# Fitting a nanobody to a Miltoncostaea reductase

How can a binder cover greasy side chains while accommodating the charges and backbone groups among them? That is the problem posed by this site on a nitroreductase/quinone reductase family protein from Miltoncostaea, where aromatic rings and methionines lie beside acidic and basic residues.

Target sequence: MGMDFTGWNRAVIEEFRANGGHVEEFATRPLVILHSVGAKSGKERLNPLMHLKEDGAIVVFASRAGEDAHPDWYYNVKANPEVEVELGDRTVRGRAEEVTGDERDRIWEEMKTKYPQFAEYEAATSRVIPVVRIHLQG

Starting nanobody sequence: QVQLQESGGGLVQPGGSLRLSCAASGSVDIGLIMGWYRQAPGKQRELVAAISRTGLTEYADSVKGRFTISRDNAKNTVYLQMNSLKPEDTAVYYCTAADPLLRIQYWGQGTQVTVSS

The two are predicted to dock like this:
């Protein structure tokens, strides 16, 4: 890819925190901030992610176009499923669980219907995008 | 889906200037990062400049101080002002747009820039 998204991620997180979860660039694609523990480094990692809401949970998607591997946060939560999530107005603890089988496929179709960009992403990759449910404990 | 249309390439003498434009259409309301890559013969495609919807910029070291990226969000158009052009700037310049959340990247067809006496 070549583009460096590190400065962009930091700016998004700062705006998210300053405005109760509102980020102007993503008014139509609301975000959460996932806190995970780096599987190799042991350091806290922060990722702004699109999500679907469920009763008592959120669902996030390990999308990463142009790569043969899943995003680092996916491997982090597989190694350490105890996470924190910033929802905009609060930070809550959660436990990540990968969704598989028919349930994964149903949720994936819902995501593509709501955000057609995910269909474009799916068409551009050979990997099956992991679907991760985070059960919220707050 | 995003379609990108470049314009503004051509032949210019060393020390001259060109302005490249690239208009995006389609799913453009998703906060795309837009920019320019270039590819000289026999070389890998390299980043020239990128700009976020909110104006955060990145430049390759080789063009800093000579090139300026800007964008018009109302027109979904990115511009590259290329000043003090050198023969080593000769390349095909590709417009690109990226969805920074999904890391989906879209590419234009490219426009030739040739800096020669």

All structures and binding outcomes here are computed, not measured. Numbering runs sequentially along each chain and follows no antibody scheme. Every swap is in the binder, whose binding loops are CDR1, CDR2 and CDR3, and the starting design is the first running best.

## Trial 1: L102→V and I104→L

Would these CDR3 swaps hurt the binder's grip on the target? No, they are predicted to improve it greatly, and this becomes the running best.

Binder residue 102 keeps its backbone hydrogen bond with target A65 but moves from target Q117 and F118 to S63 and Y121. Residue 104 stays against target A65 and trades Y121 for A124. Binder D99 leaves its salt bridge with target R29 to hydrogen-bond with Y121. The reshaped loop may fit better around that tyrosine, though neither swap can be credited alone.

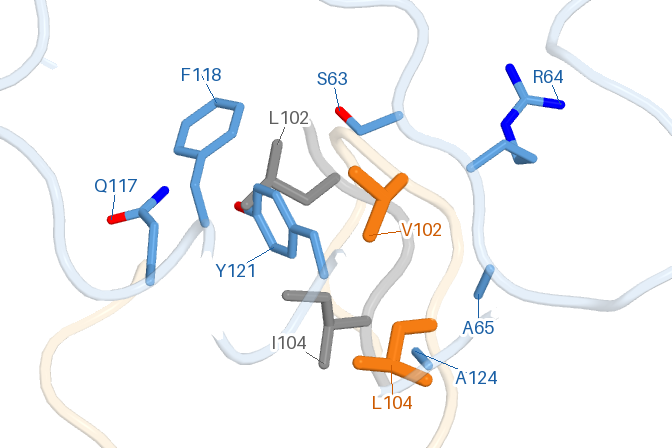
L102→V and I104→L near target S63, A65, Y121 and A124, with old side chains gray, new ones orange and target residues blue. Only one of the repeated predictions is pictured each time, with dashes for its possible hydrogen bonds; only those that persist from model to model count as bonds in the text.

## Trial 2: I30→S, R53→H and D99→W

Is binding lower or higher after one swap in each loop? Much lower, by prediction.

Binder I30 had touched target Q117, R53 had touched target E25, and D99 had hydrogen-bonded to target Y121. The variant cannot be placed reliably, so its contacts are unknown. A bulky tryptophan might crowd CDR3.

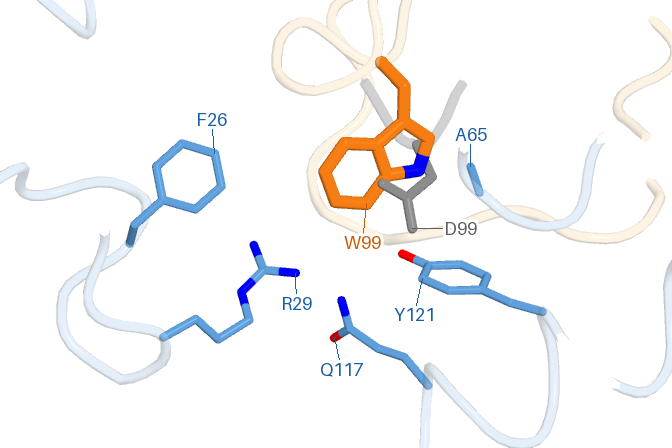
D99→W with target F26, R29, Q117 and Y121.

## Trial 3: I30→V and L104→V

What is the verdict on two valines: tighter, looser or the same? Far looser in the model.

Binder residue 30 moves from target Q117 to E25, and residue 104 from target A65 and A124 to Y121. Binder S27 loses its hydrogen bond to target E120. Both positions stay hydrophobic, which suggests that reach and shape matter too.

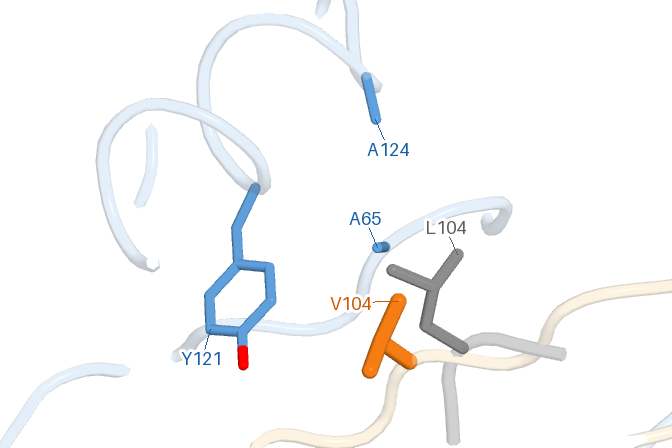
L104→V beside target A65, Y121 and A124.

## Trial 4: T96→W and V102→D

Does this CDR3 variant show enhanced affinity over the running best? No, predicted affinity is sharply diminished.

Binder T96 had only grazed target M3, while V102 had rested on target S63 and Y121. No dependable arrangement emerges for the variant. Burying aspartate's charge or making room for tryptophan could each be costly.

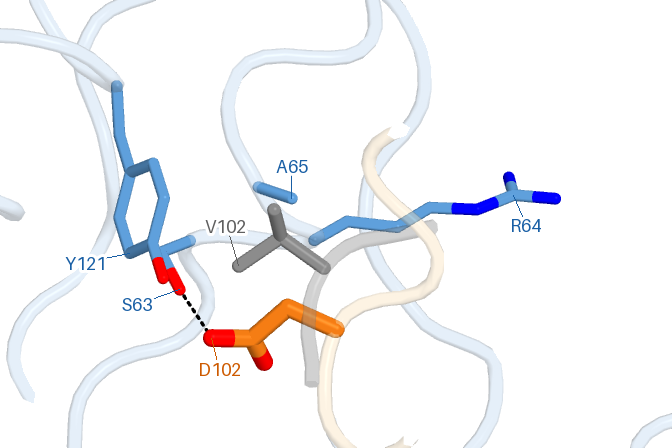
V102→D among target S63, R64, A65 and Y121.

## Trial 5: E58→K and V102→I

Do these swaps undermine what the running best does well? Yes, they weaken predicted binding.

In CDR2, K58 removes a like-charge pairing with target D4 but also loses a hydrogen bond to its backbone, resting on target F5 instead. Binder I102 meets target Q117 and F118 in place of Y121, and its backbone bond switches from target A65 to S63. Which trade costs more is unclear.

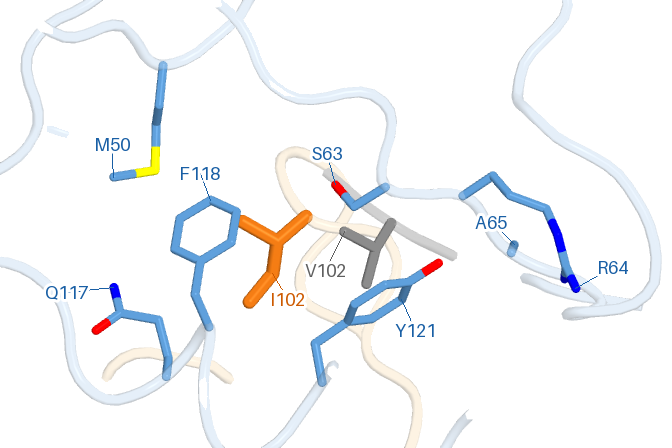
V102→I with target S63, A65, Q117, F118 and Y121.

## Trial 6: I30→S and T54→L

Would this pair hurt the binder's grip? Yes, it is expected to weaken binding considerably.

In CDR1, S30 gives up packing against target Q117 for hydrogen bonds with target E25 and R29. In CDR2, L54 presses on target E25, which threonine had hardly reached. Exposed hydrogen bonds compete with water, so the new ones may not repay the lost packing and the broken bond between binder S27 and target E120.

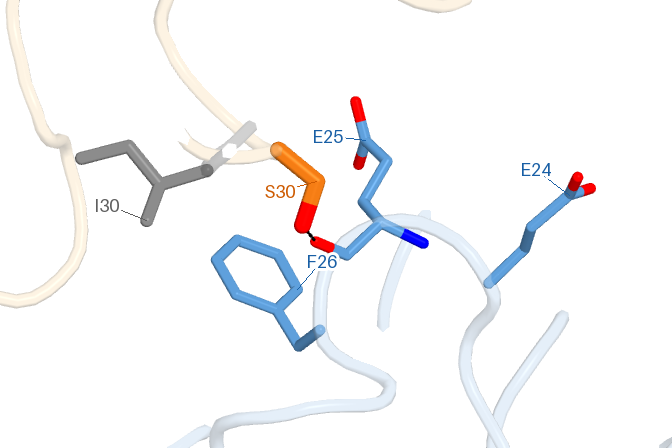
I30→S near target E24, E25 and F26, with the old binder laid onto the new pose.

## Trial 7: S27→Y, R53→E and L104→I

Is binding lower or higher after these three swaps? Computed binding is much lower.

Binder Y27 leans on target Q117 and E120 but lacks serine's hydrogen bond to E120. Binder E53 puts a negative charge beside target E25, where arginine had offered a positive one. I104 keeps leucine's target partners, A65 and A124. Repulsion and the missing bond are plausible causes, as is lost framework contact with the target's N-terminus.

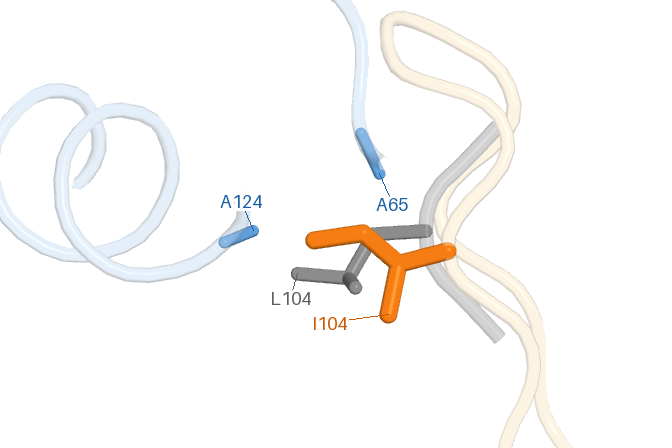
L104→I beside target A65 and A124.

## Trial 8: R53→K and R103→I

Tighter, looser or the same with these swaps? Much looser, according to the prediction.

Binder K53 stays on target E25 and adds a backbone hydrogen bond. In CDR3, I103 removes a positive charge near target R64 and still touches it, but no longer reaches target F5. Binder Y37 and L47 lose contacts with the target's N-terminus. These losses may outweigh any relief from repulsion.

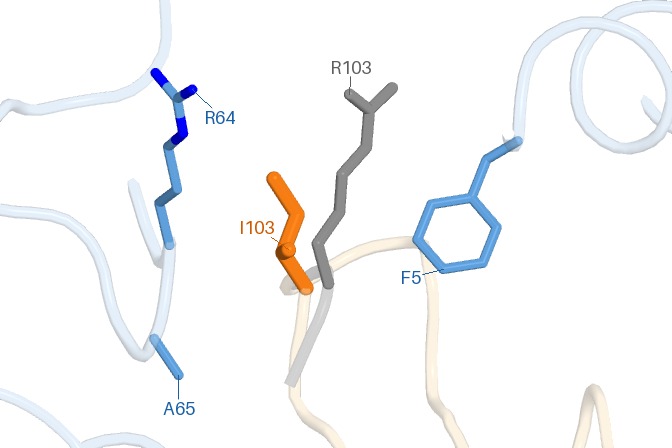
R103→I with target F5, R64 and A65.

## Trial 9: P100→M and V102→I

Do these CDR3 swaps enhance affinity over the running best? No, modelled affinity is diminished.

Binder M100 covers target F5 and W8, as proline did. I102 again meets target S63, Q117 and F118, while binder D99 loses its hydrogen bond to target Y121. Methionine may surrender proline's rigidity without finding a new partner.

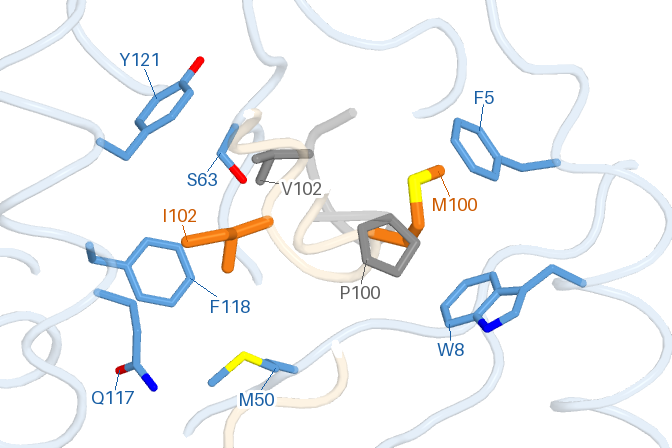
P100→M and V102→I near target F5, W8, Q117 and F118.

## Trial 10: I30→V and V102→L

Does this pair undermine the running best? Yes, predicted binding suffers badly.

Binder residue 30 moves from target Q117 to R29. Leucine at 102 returns to target Q117 and F118, losing valine's packing on S63 and Y121 and its backbone bond with A65. CDR3 may be less well anchored, although V30 also appears in trial 3 and could share the blame.

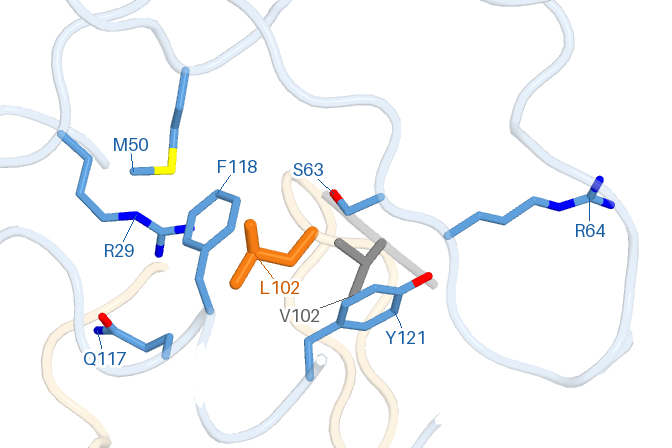
V102→L among target S63, Q117, F118 and Y121.

## Trial 11: P100→L and V102→E

Would these swaps hurt the binder's hold? Yes, the model has it weakening greatly.

The binder shifts, and residue 100 trades target F5 for F26 while keeping W8. Binder E102 hydrogen-bonds to target S63 and the backbone of R64 and A65, and lies against A65 and Y121. Those bonds may not cover the cost of stripping water from a carboxylate. Binder I33 also loses target F5.

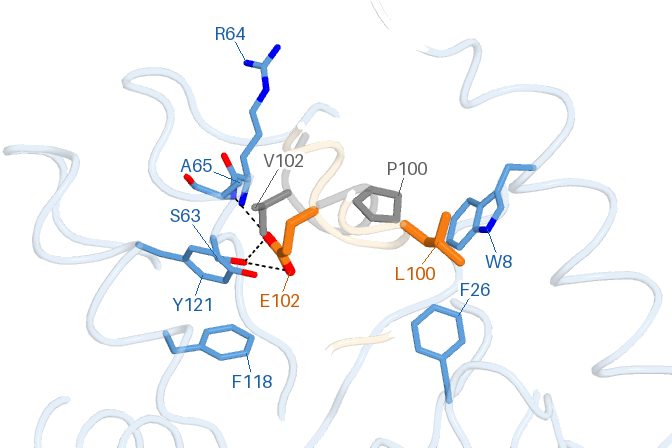
P100→L and V102→E with target W8, F26, S63, R64 and A65.

## Trial 12: G31→D, T54→I and P100→R

Is binding lower or higher with this trio? It is predicted to be far lower.

Binder G31 and T54 had only brushed the target around E25, while P100 had sat on target F5 and W8. The variant's placement is too uncertain to read. An acid near target E25, or a long charged side chain among the rings, might be unwelcome.

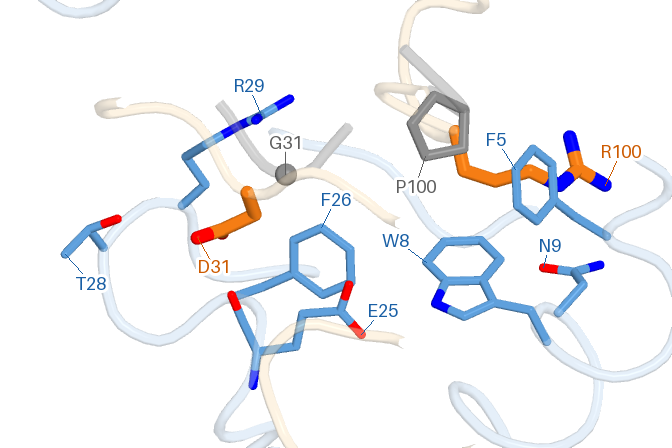
G31→D and P100→R near target F5, W8, E25 and R29.

## Trial 13: R53→W, V102→I and R103→G

What is the verdict here: tighter, looser or the same? Tighter by prediction, and this variant replaces trial 1 as the running best.

The binder shifts, with W53 lying against target E25 as arginine did. Binder I102 now touches target M50, Q117, F118 and Y121 together, and its backbone bond moves from target A65 to S63. G103 sheds arginine's contact with target F5 and its charge beside R64. Binder D29 gains hydrogen bonds to target T28 and a salt bridge with target R29.

I102 accompanies losses in trials 5 and 9, so its value seems to depend on context. A flexible glycine next door may let it settle more fully.

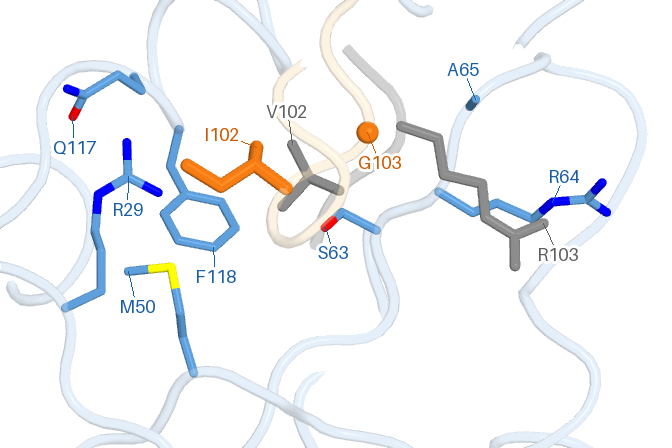
V102→I and R103→G near target M50, S63, R64, Q117 and F118, with the old binder laid onto the new pose.

## Trial 14: E58→K and P100→Q

Does this variant show enhanced affinity over the new running best? Yes, computed affinity is enhanced, and both swaps are carried forward.

Binder E58 had rested on target F5, whereas K58 hydrogen-bonds to the backbone of target D4 and lies along W8. Binder Q100 keeps target F26, trades W8 for F5 and adds a hydrogen bond to N9. Binder A50 and S52 gain contact with target W8.

Glutamine seems to suit a spot where an amide sits among rings, and lysine an acidic neighbourhood. Neither is tested alone, and K58 is part of a losing pair in trial 5.

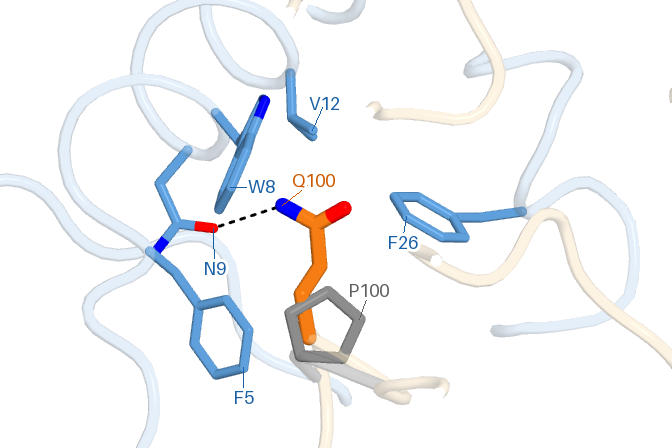
P100→Q with target F5, W8, N9 and F26.

## Trial 15: T96→Y, I102→T and G103→P

Do these CDR3 swaps undermine what the running best does well? Yes, modelled binding falls steeply.

Binder Y96 gains packing on target M3, but T102 keeps only F118 of isoleucine's target partners. P103 touches target S63, R64, A65 and Y121, yet loses the backbone hydrogen bond that glycine makes with A65 in the running best. Proline is rigid and has no backbone NH, so a stiffer loop with less hydrophobic cover at 102 may explain the drop.

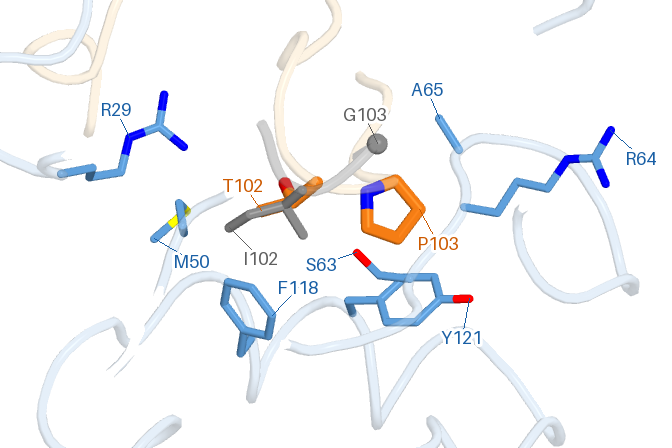
I102→T and G103→P among target M50, S63, A65, F118 and Y121.

## Trial 16: G31→N, A50→L and Q105→H

Would these swaps hurt the binder's grip? Yes, it is predicted to be much weaker.

Binder N31 still bonds to the backbone of target E25, but no longer backbone to backbone. L50 meets target M3 where alanine met W8, and H105 touches target M3 without glutamine's hydrogen bond. Binder D29 loses its links to target T28 and R29, suggesting that added bulk unseats CDR1.

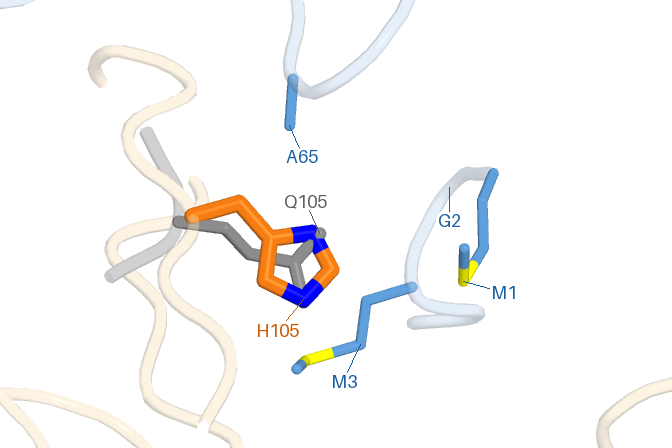
Q105→H beside target M1, G2, M3 and A65.

## The overall best

Which design comes out ahead? That of trial 14, which is predicted to bind far better than the start. Relative to the start, it carries R53→W, E58→K, P100→Q, L102→I, R103→G and I104→L.

Final sequence: QVQLQESGGGLVQPGGSLRLSCAASGSVDIGLIMGWYRQAPGKQRELVAAISWTGLTKYADSVKGRFTISRDNAKNTVYLQMNSLKPEDTAVYYCTAADQLIGLQYWGQGTQVTVSS

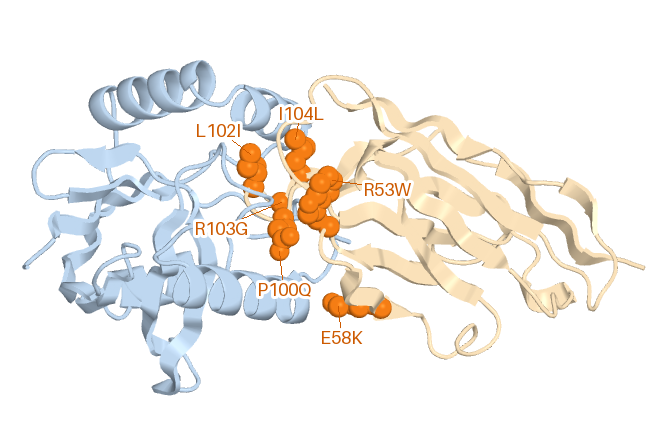
The final complex, with the target pale blue, the binder pale orange and side chains that differ from the start as orange spheres.

## What does this target want from a binder?

The predictions favor a CDR3 with well-fitted aliphatic side chains: L101 on target F26, L31 and M50, I102 on target M50, F118 and Y121, and L104 on target E120 and Y121. Isoleucine at 102 fares best in designs with glycine at 103 and tryptophan at 53, and the final loop is tied by backbone bonds to target S63 and A65.

Around that core, they favor matched polar groups: binder Q100 with target N9, K58 and Q105 with the target's N-terminal backbone, D29 and D99 with target R29, and Y106 with target E120. Binder I30 and I33 cover target aromatic rings, while small G31 and A50 sit close to target E25 and W8.

They disfavor variants with acidic or small polar residues at 102, an acid facing target E25, shorter side chains at 30 or 104, proline at 103, or extra bulk at 31, 50 or 96. Because every trial combines swaps, these preferences describe combinations more securely than single residues.